# Designing a minibinder against a Lentisphaerota peptidase A2 domain

A leucine in a surface loop was the landmark of this binding site, a nonpolar side chain on which two binder helices converged. It belonged to the target, a peptidase A2 domain-containing protein from Lentisphaerota.

Target sequence, possibly one domain of the full protein: MDILTYPFDCYGAIPRPLILVKIDNYSNPYPALIDTGADFTVFPEHFLEELGHCNKSRKVSSAKAGGFGGKAHYFIHTLKISLLDGNLYPVWDTGKIKVGFAEGNSGIDSIVLGRDIICGKWRRLIINSESTTPENWSVKIFI

Starting binder, 81 residues: MKSFKERIADLIALDDPILVNRAVRFLLDLPEEEREEVYEAYEKVMKKKYKKKGKKKLKYYSRKELDKMVEEVIEKVKKKN

In silico complex, binder last:
């Protein structure tokens, strides 16, 4: 059992459990929000072109994602999401999974890792907010 | 295969505030003399980007700006006590 530890992102007013991930074999890392309120993993629509997925998939007419936000339409694609070690090398991945790309003005602005990953792929998630300094908050992912 | 310092430089060059903030946290964990190696790698990456897009369209972080951002994080951690 491996344990991966990541700091919270403290850019902006409210610290967030944003971790860096890699998508498929693309070299750039991307921030992704760990969101237990999301039913499944979603990407902002603009990632379709950036990740080389032409919009040829059927829409899913409704799904709740990213926590509180209501129903939205998604383009479904299959991809792999990798977690990184402390030197930014991939050390674990989801395998190929189905994710949603949120259509248009859905209100999401970052990759959202939902319960399909948090509960379906990871063994345990711990949020450590023991410190009064948000820069010391962390998530631990047991894989 | 890129080194860790080259990967930090790539984060800065992407000019996403979240990625730059994360790079600053990595810089904090490096010995001060090793930060210069990251800055050199960053300048090399930005030189290539300037060739493609021109200087006026790219945000450039000077060494002074990056050092200041690192010091700001250090001060926040100190004041926690």
């Amino acid at each position: 059992m491996d344990i991966l530890t990541y700091p919270f992102d403290c850019y902006g007013a409210i610290p967030r459990p944003l971790i860096l991930v890699k998508i498929d074999n693309y070299s750039n890392p991307y921030p992704a929000l760990i969101d237990t309120g999301a039913d499944f993993t979603v990407f902002p629509e603009h990632f379709l072109e950036e990740l080389g997925h032409c919009n040829k998939s059927r829409k899913v007419s409704s799904a709740k994602a990213g926590g509180f936000g209501g129903k939205a339409h998604y383009f479904i694609h299959t991809l792999k999401i990798s977690l990184l070690d402390g030197n930014l090398y991939p050390v674990w991945d989801t395998g190929k999974i189905k994710v949603g790309f949120a259509e248009g003005n859905s209100g999401i602005d970052s990759i959202v890792l939902g319960r399909d990953i948090i509960c379906g792929k990871w063994r345990r998630l711990i949020i450590n907010s023991e410190s009064t300094t948000p820069e010391n908050w962390s998530v631990k992912i047991f894989i | 295969m890129k080194s860790f310092k080259e990967r930090i430089a790539d984060l800065i060059a992407l000019d996403d505030p979240i990625l730059v903030n994360r790079a600053v946290r990595f810089l904090l964990d490096l010995p001060e003399e090793e930060r210069e190696e990251v800055y050199e790698a960053y300048e090399k990456v930005m030189k290539k980007k300037y060739k493609k897009k021109g200087k006026k369209k790219l945000k450039y972080y000077s060494r002074k700006e990056l050092d200041k951002m690192v010091e700001e994080v250090i001060e926040k951690v100190k004041k926690k006590n």

The binder's first helix lay against that leucine, Leu88, and reached target Asn28 and Pro29. Its second helix crossed strands bearing target Pro7, Leu18, Leu20 and Pro31, while its fourth met target Glu135.

All structures and outcomes here came from computation, so they are plausible predictions that no measurement has checked. Each variant was built on, and compared with, the best design up to that point, called the reference.

## 1. F4L

F4L, in the first helix, was computed to be favorable. Binder Phe4 had rested against target Asn87, and leucine kept that contact while also reaching Leu88. Farther away, binder Arg22 gained a hydrogen bond to the backbone of target Pro7. The smaller, branched side chain may have fitted this loop better than a flat ring. The variant became the reference.

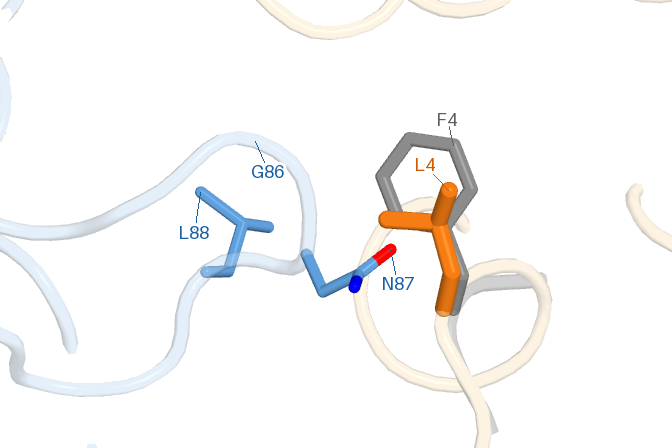
F4L beside target Gly86, Asn87 and Leu88, with the old side chain in gray, the new one in orange and target residues in blue. The close-ups each come from a single predicted structure, whose polar contacts are dashed; the description keeps to bonds found in a majority of the models.

## 2. R22F

With R22F, in the second helix, predicted affinity increased. Binder Arg22 had touched target Pro7 and Leu20 and donated hydrogen bonds to the backbones of Pro7 and Leu18. Phenylalanine instead settled against target Tyr6, Leu18, Ile19 and Leu20. Binder Phe26 also reached target Leu20 and Gly86, although binder Met1 and Lys2 lost their hold on target Tyr89.

Covering this nonpolar strand was probably worth more than the lost hydrogen bonds, for which water competes. The replacement was carried forward.

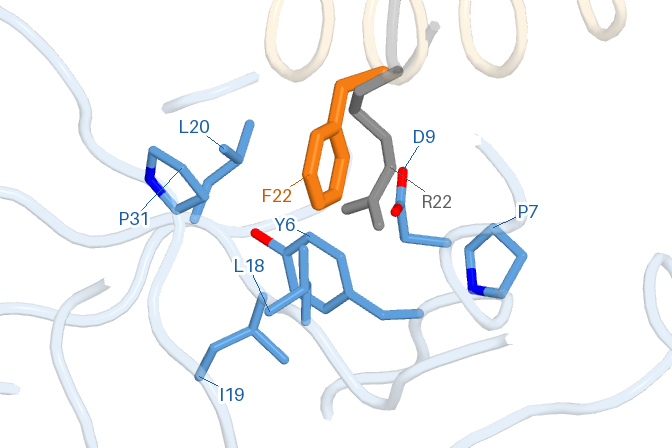
R22F among target Tyr6, Pro7, Leu18, Ile19 and Leu20.

## 3. L11W

L11W, in the first helix, was predicted to destabilize the complex severely. Binder Leu11 had fitted against target Pro29 and Leu88, but with tryptophan the binder could not be placed reliably. The large indole ring may have lacked room between those loops. Leu11 stayed.

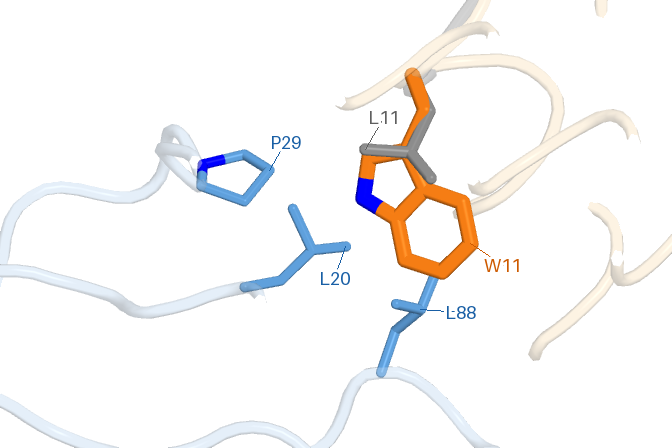
L11W, overlaid on the earlier design's pose, near target Leu20, Pro29 and Leu88.

## 4. L14F and L19N

Predicted binding was greatly reduced by L14F in the first helix together with L19N in the second. Binder Leu14 had only grazed target Asn28 and Pro29, whereas phenylalanine leaned on Asn28 and Tyr30. Binder Leu19 had sat against target Pro31, but asparagine merely brushed Leu20, Pro29 and Pro31.

Putting a polar amide against a nonpolar patch was a plausible cause, though the two effects could not be separated. Neither replacement was kept.

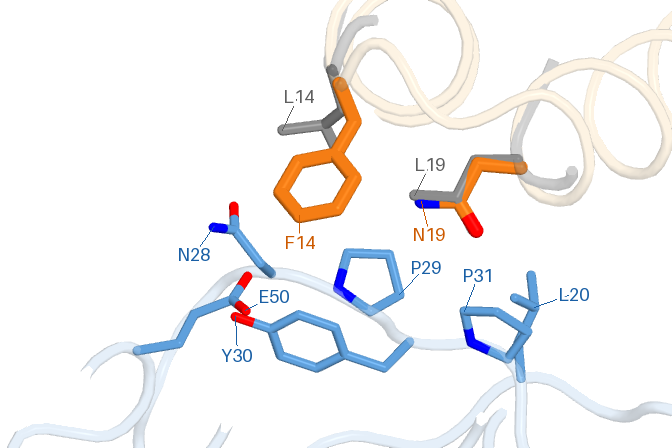
L14F and L19N with target Leu20, Asn28, Pro29, Tyr30 and Pro31.

## 5. R7L

R7L, in the first helix, was computed to be highly unfavorable. In the reference, binder Arg7 lay along target Leu88 and Tyr89 and hydrogen-bonded to Tyr89 and the backbone of Asn87. The leucine variant yielded no trustworthy bound arrangement. This loop seemed to need arginine's long nonpolar stem and polar tip together, and Arg7 was retained.

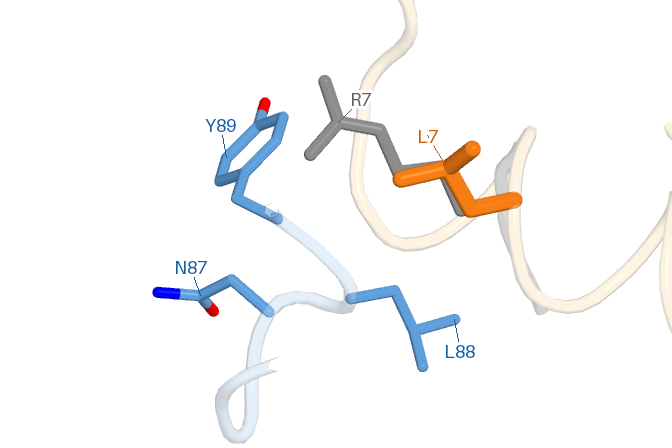
R7L next to target Asn87, Leu88 and Tyr89.

## 6. K76L

Predicted affinity decreased with K76L, in the fourth helix. Binder Lys76 had both pressed against target Glu135 and formed a salt bridge with it. Leucine preserved the contact but had no charge to pair. A new backbone hydrogen bond from binder Val77 to target Asn136 apparently did not compensate, and the reference stood.

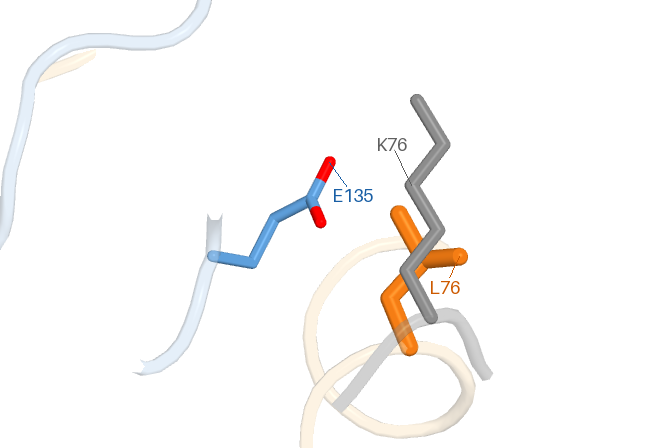
K76L opposite target Glu135.

## 7. R25Y

R25Y, in the second helix, reduced predicted binding. Tyrosine touched target Pro7, as binder Arg25 had, but lost the hydrogen bond to the backbone of target Glu135. Binder Phe22 also slipped off target Ile19. Either loss may have contributed, so the cost was not necessarily local. Arg25 remained.

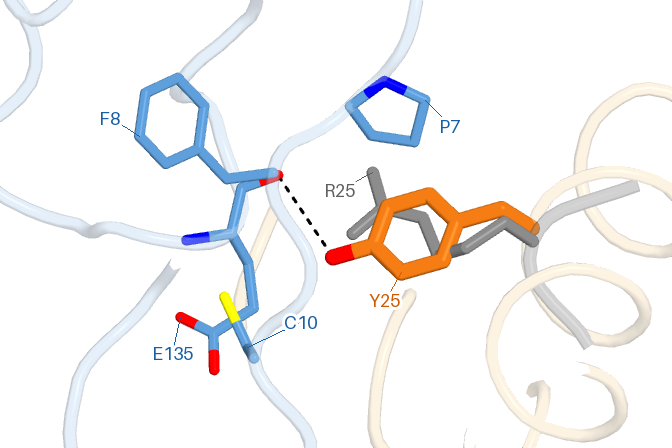
R25Y with target Pro7, Phe8, Cys10 and Glu135.

## 8. K76N

K76N was predicted to destabilize the complex. Like leucine, asparagine stayed against target Glu135 without a salt bridge, and binder Val77 again bonded to target Asn136. Because a nonpolar and a neutral polar side chain both fell short, positive charge was the likely advantage of binder Lys76, which was kept.

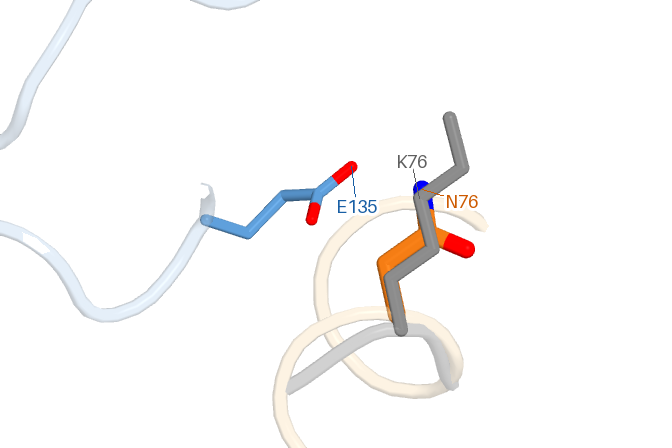
K76N beside target Glu135.

## 9. L14R

Predicted binding was improved by L14R. Where binder Leu14 had skimmed target Asn28 and Pro29, arginine lay firmly against Asn28 and hydrogen-bonded to the Pro29 backbone. A long donor reaching a backbone carbonyl plausibly outweighed the contact lost between binder Leu11 and target Leu88. This variant became the reference.

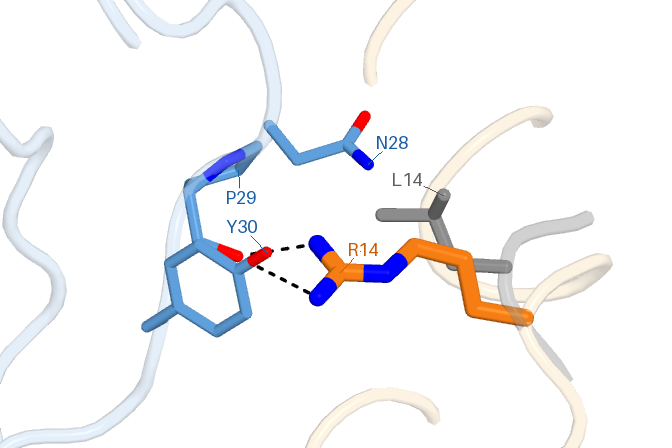
L14R alongside target Asn28, Pro29 and Tyr30.

## 10. K2Q

K2Q, in the binder's N-terminal loop, left predicted binding essentially unchanged. Binder Lys2 had no persistent partner in the reference, and glutamine made only glancing contact with target Tyr89. Binder Asn21 gained contact with target Tyr11, to no evident benefit. The side chain at position 2 probably contributed little, and the replacement was not adopted.

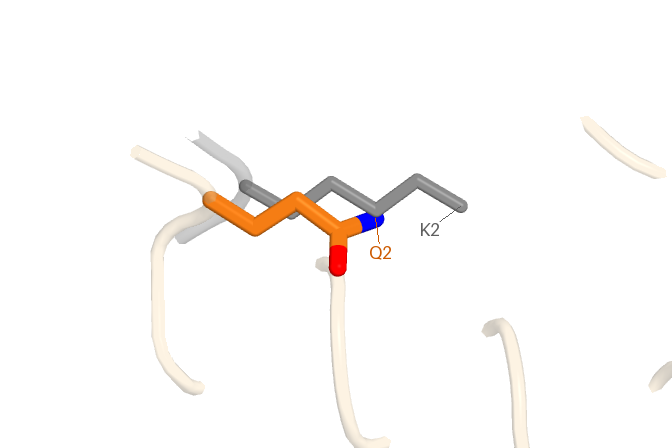
K2Q, with no target residue near enough to be drawn.

## 11. N21Y and F26Y

Together, N21Y and F26Y in the second helix were predicted to stabilize the complex. Binder Asn21 had scarcely reached target Asp9, Cys10 and Tyr11, whereas tyrosine packed along that stretch. Binder Tyr26 kept phenylalanine's contacts with target Gly86 and Leu88 but gave up Leu20. Meanwhile, binder Leu11 picked up target Leu20, and binder Phe22 left target Tyr6.

Fuller coverage of the loop by Tyr21 was an appealing explanation, but neither replacement was made alone. Both entered the reference.

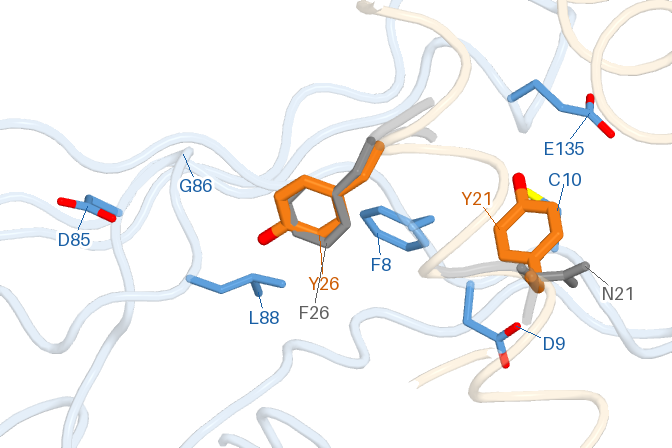
N21Y and F26Y with target Asp9, Cys10, Gly86 and Leu88.

## 12. K79N

K79N, in the binder's C-terminal loop, was computed to be about neutral. Lysine and asparagine each hydrogen-bonded to target Thr133 through the binder's backbone, which probably explained why the side chain mattered so little. The reference kept Lys79.

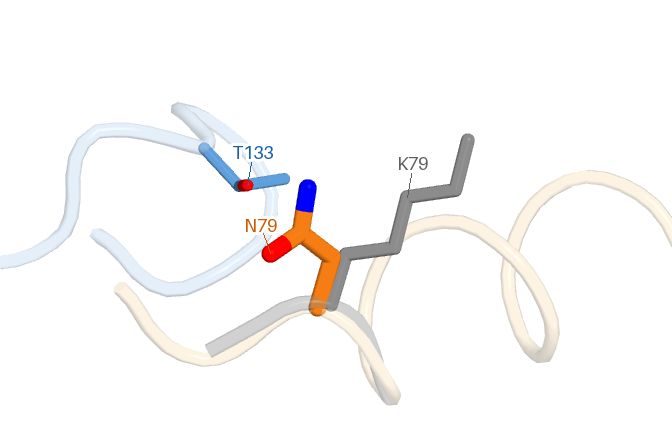
K79N near target Thr133.

## 13. Y21F

Predicted affinity decreased sharply with Y21F. Without its hydroxyl, the ring still met target Cys10 and Tyr11 but no longer Asp9. Binder Ile18 gained target Tyr11, yet binder Tyr26 lost target Gly86, and target Glu135 lost both the hydrogen bond from binder Arg25 and the salt bridge with binder Lys76.

No hydrogen bond to the target had been seen for the hydroxyl, so its role was uncertain. It may have helped seat the binder in a position that supported those other contacts. Tyr21 stayed.

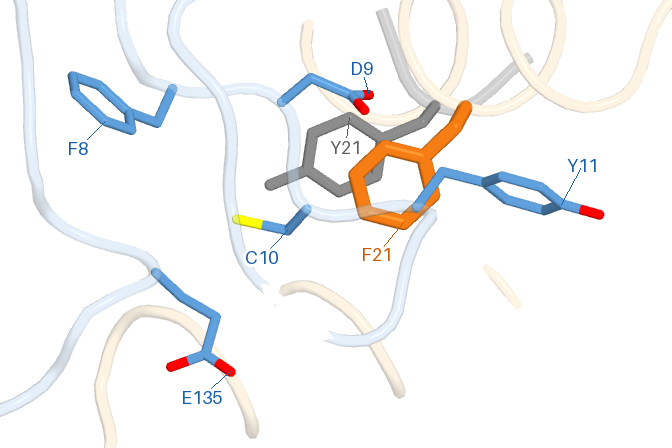
Y21F among target Phe8, Asp9, Cys10, Tyr11 and Glu135.

## 14. R14W and L19W

The pair R14W and L19W was computed to be very unfavorable. Binder Arg14 had engaged target Asn28 and the Pro29 backbone, and binder Leu19 had covered target Pro31. With two tryptophans, no dependable placement emerged. Crowding was a reasonable guess, though either replacement could have been responsible. Both were discarded.

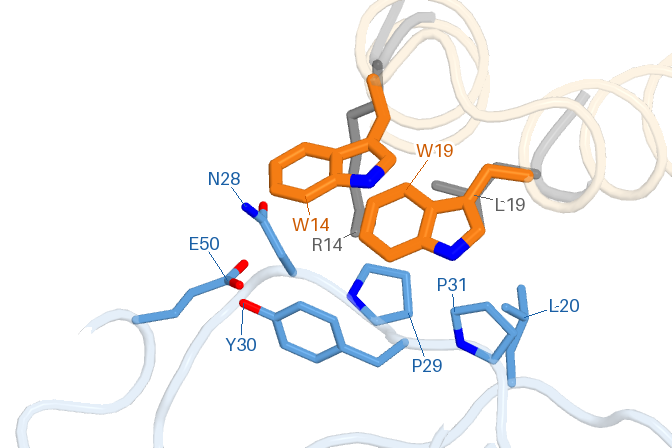
R14W and L19W near target Leu20, Asn28, Pro29, Tyr30 and Pro31.

## 15. R14L

R14L, a return to the starting residue, reduced predicted binding. Leucine still touched target Asn28 but could not make arginine's hydrogen bond to the Pro29 backbone, and a new contact between binder Phe22 and target Asp9 did not make up the difference. This mirrored variant 9 and supported a role for that bond. Arg14 was retained.

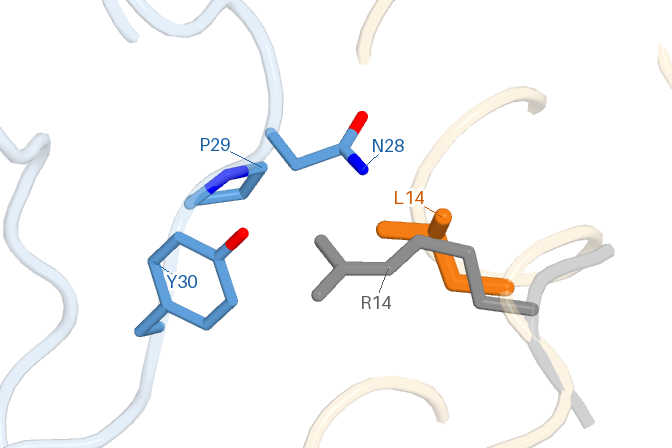
R14L beside target Asn28, Pro29 and Tyr30.

## 16. M1Q and R25Y

Combining M1Q at the N-terminus with R25Y was predicted to destabilize the complex markedly. Binder Met1 rested on target Tyr89 in this reference, and glutamine loosened that contact. Binder Tyr25 kept both the contact with target Pro7 and, this time, the hydrogen bond to the Glu135 backbone.

These contacts hardly explained so large a decline. Loss of that bond could not account for both R25Y variants, and M1Q was never tried alone. The reference was unchanged.

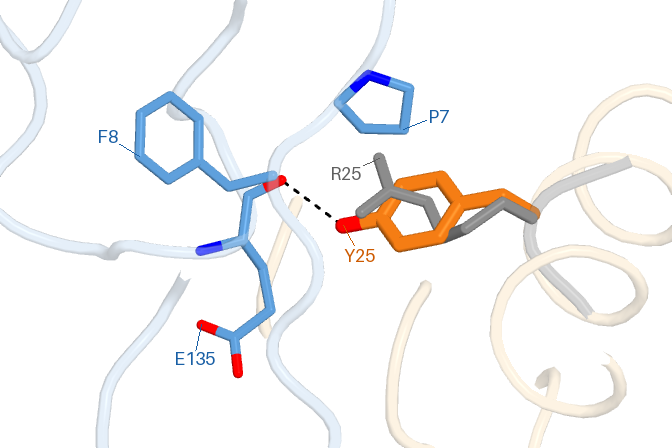
R25Y near target Pro7, Phe8 and Glu135.

## The resulting design

The best design was variant 11, carrying F4L, L14R, N21Y, R22F and F26Y. Its predicted binding was greatly improved over the start, and its interface was modelled with confidence.

Final sequence: MKSLKERIADLIARDDPILVYFAVRYLLDLPEEEREEVYEAYEKVMKKKYKKKGKKKLKYYSRKELDKMVEEVIEKVKKKN

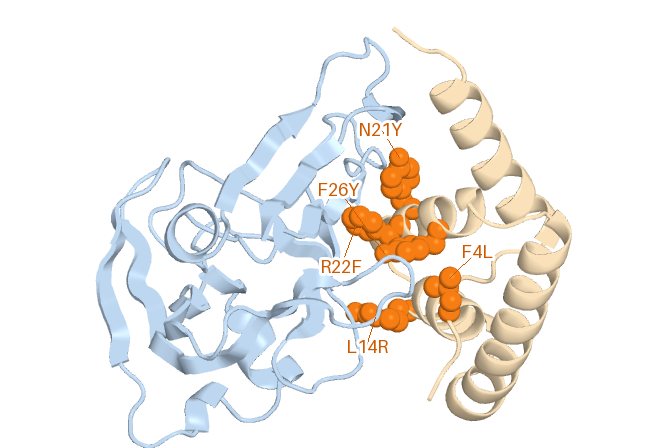
The whole final complex, with the target in pale blue, the binder in pale orange and side chains that differ from the start as orange spheres.

## What this target wanted from a binder

The predictions favored a nonpolar center of well-fitted side chains. Binder Phe22 covered target Leu18 through Leu20, while binder leucines 4, 11 and 19 met target Leu88, Pro29 and Pro31, respectively. Against the target loop from Asp9 to Tyr11, binder position 21 favored tyrosine, hydroxyl included. Binder Tyr26 was accommodated beside target Leu88, though its own contribution was not isolated.

Around that center, the predictions favored long, positively charged binder residues: Arg7 at the loop bearing target Leu88, Arg14 at the target Pro29 backbone, and Arg25 and Lys76 at target Glu135. Binder positions 2 and 79 tolerated the amides tried.

They argued against tryptophan at binder position 11, leucine at 7 or 14, phenylalanine at 21, tyrosine at 25 and a neutral residue at 76. They also disfavored pairing an aromatic residue at 14 with a polar or bulky replacement for Leu19.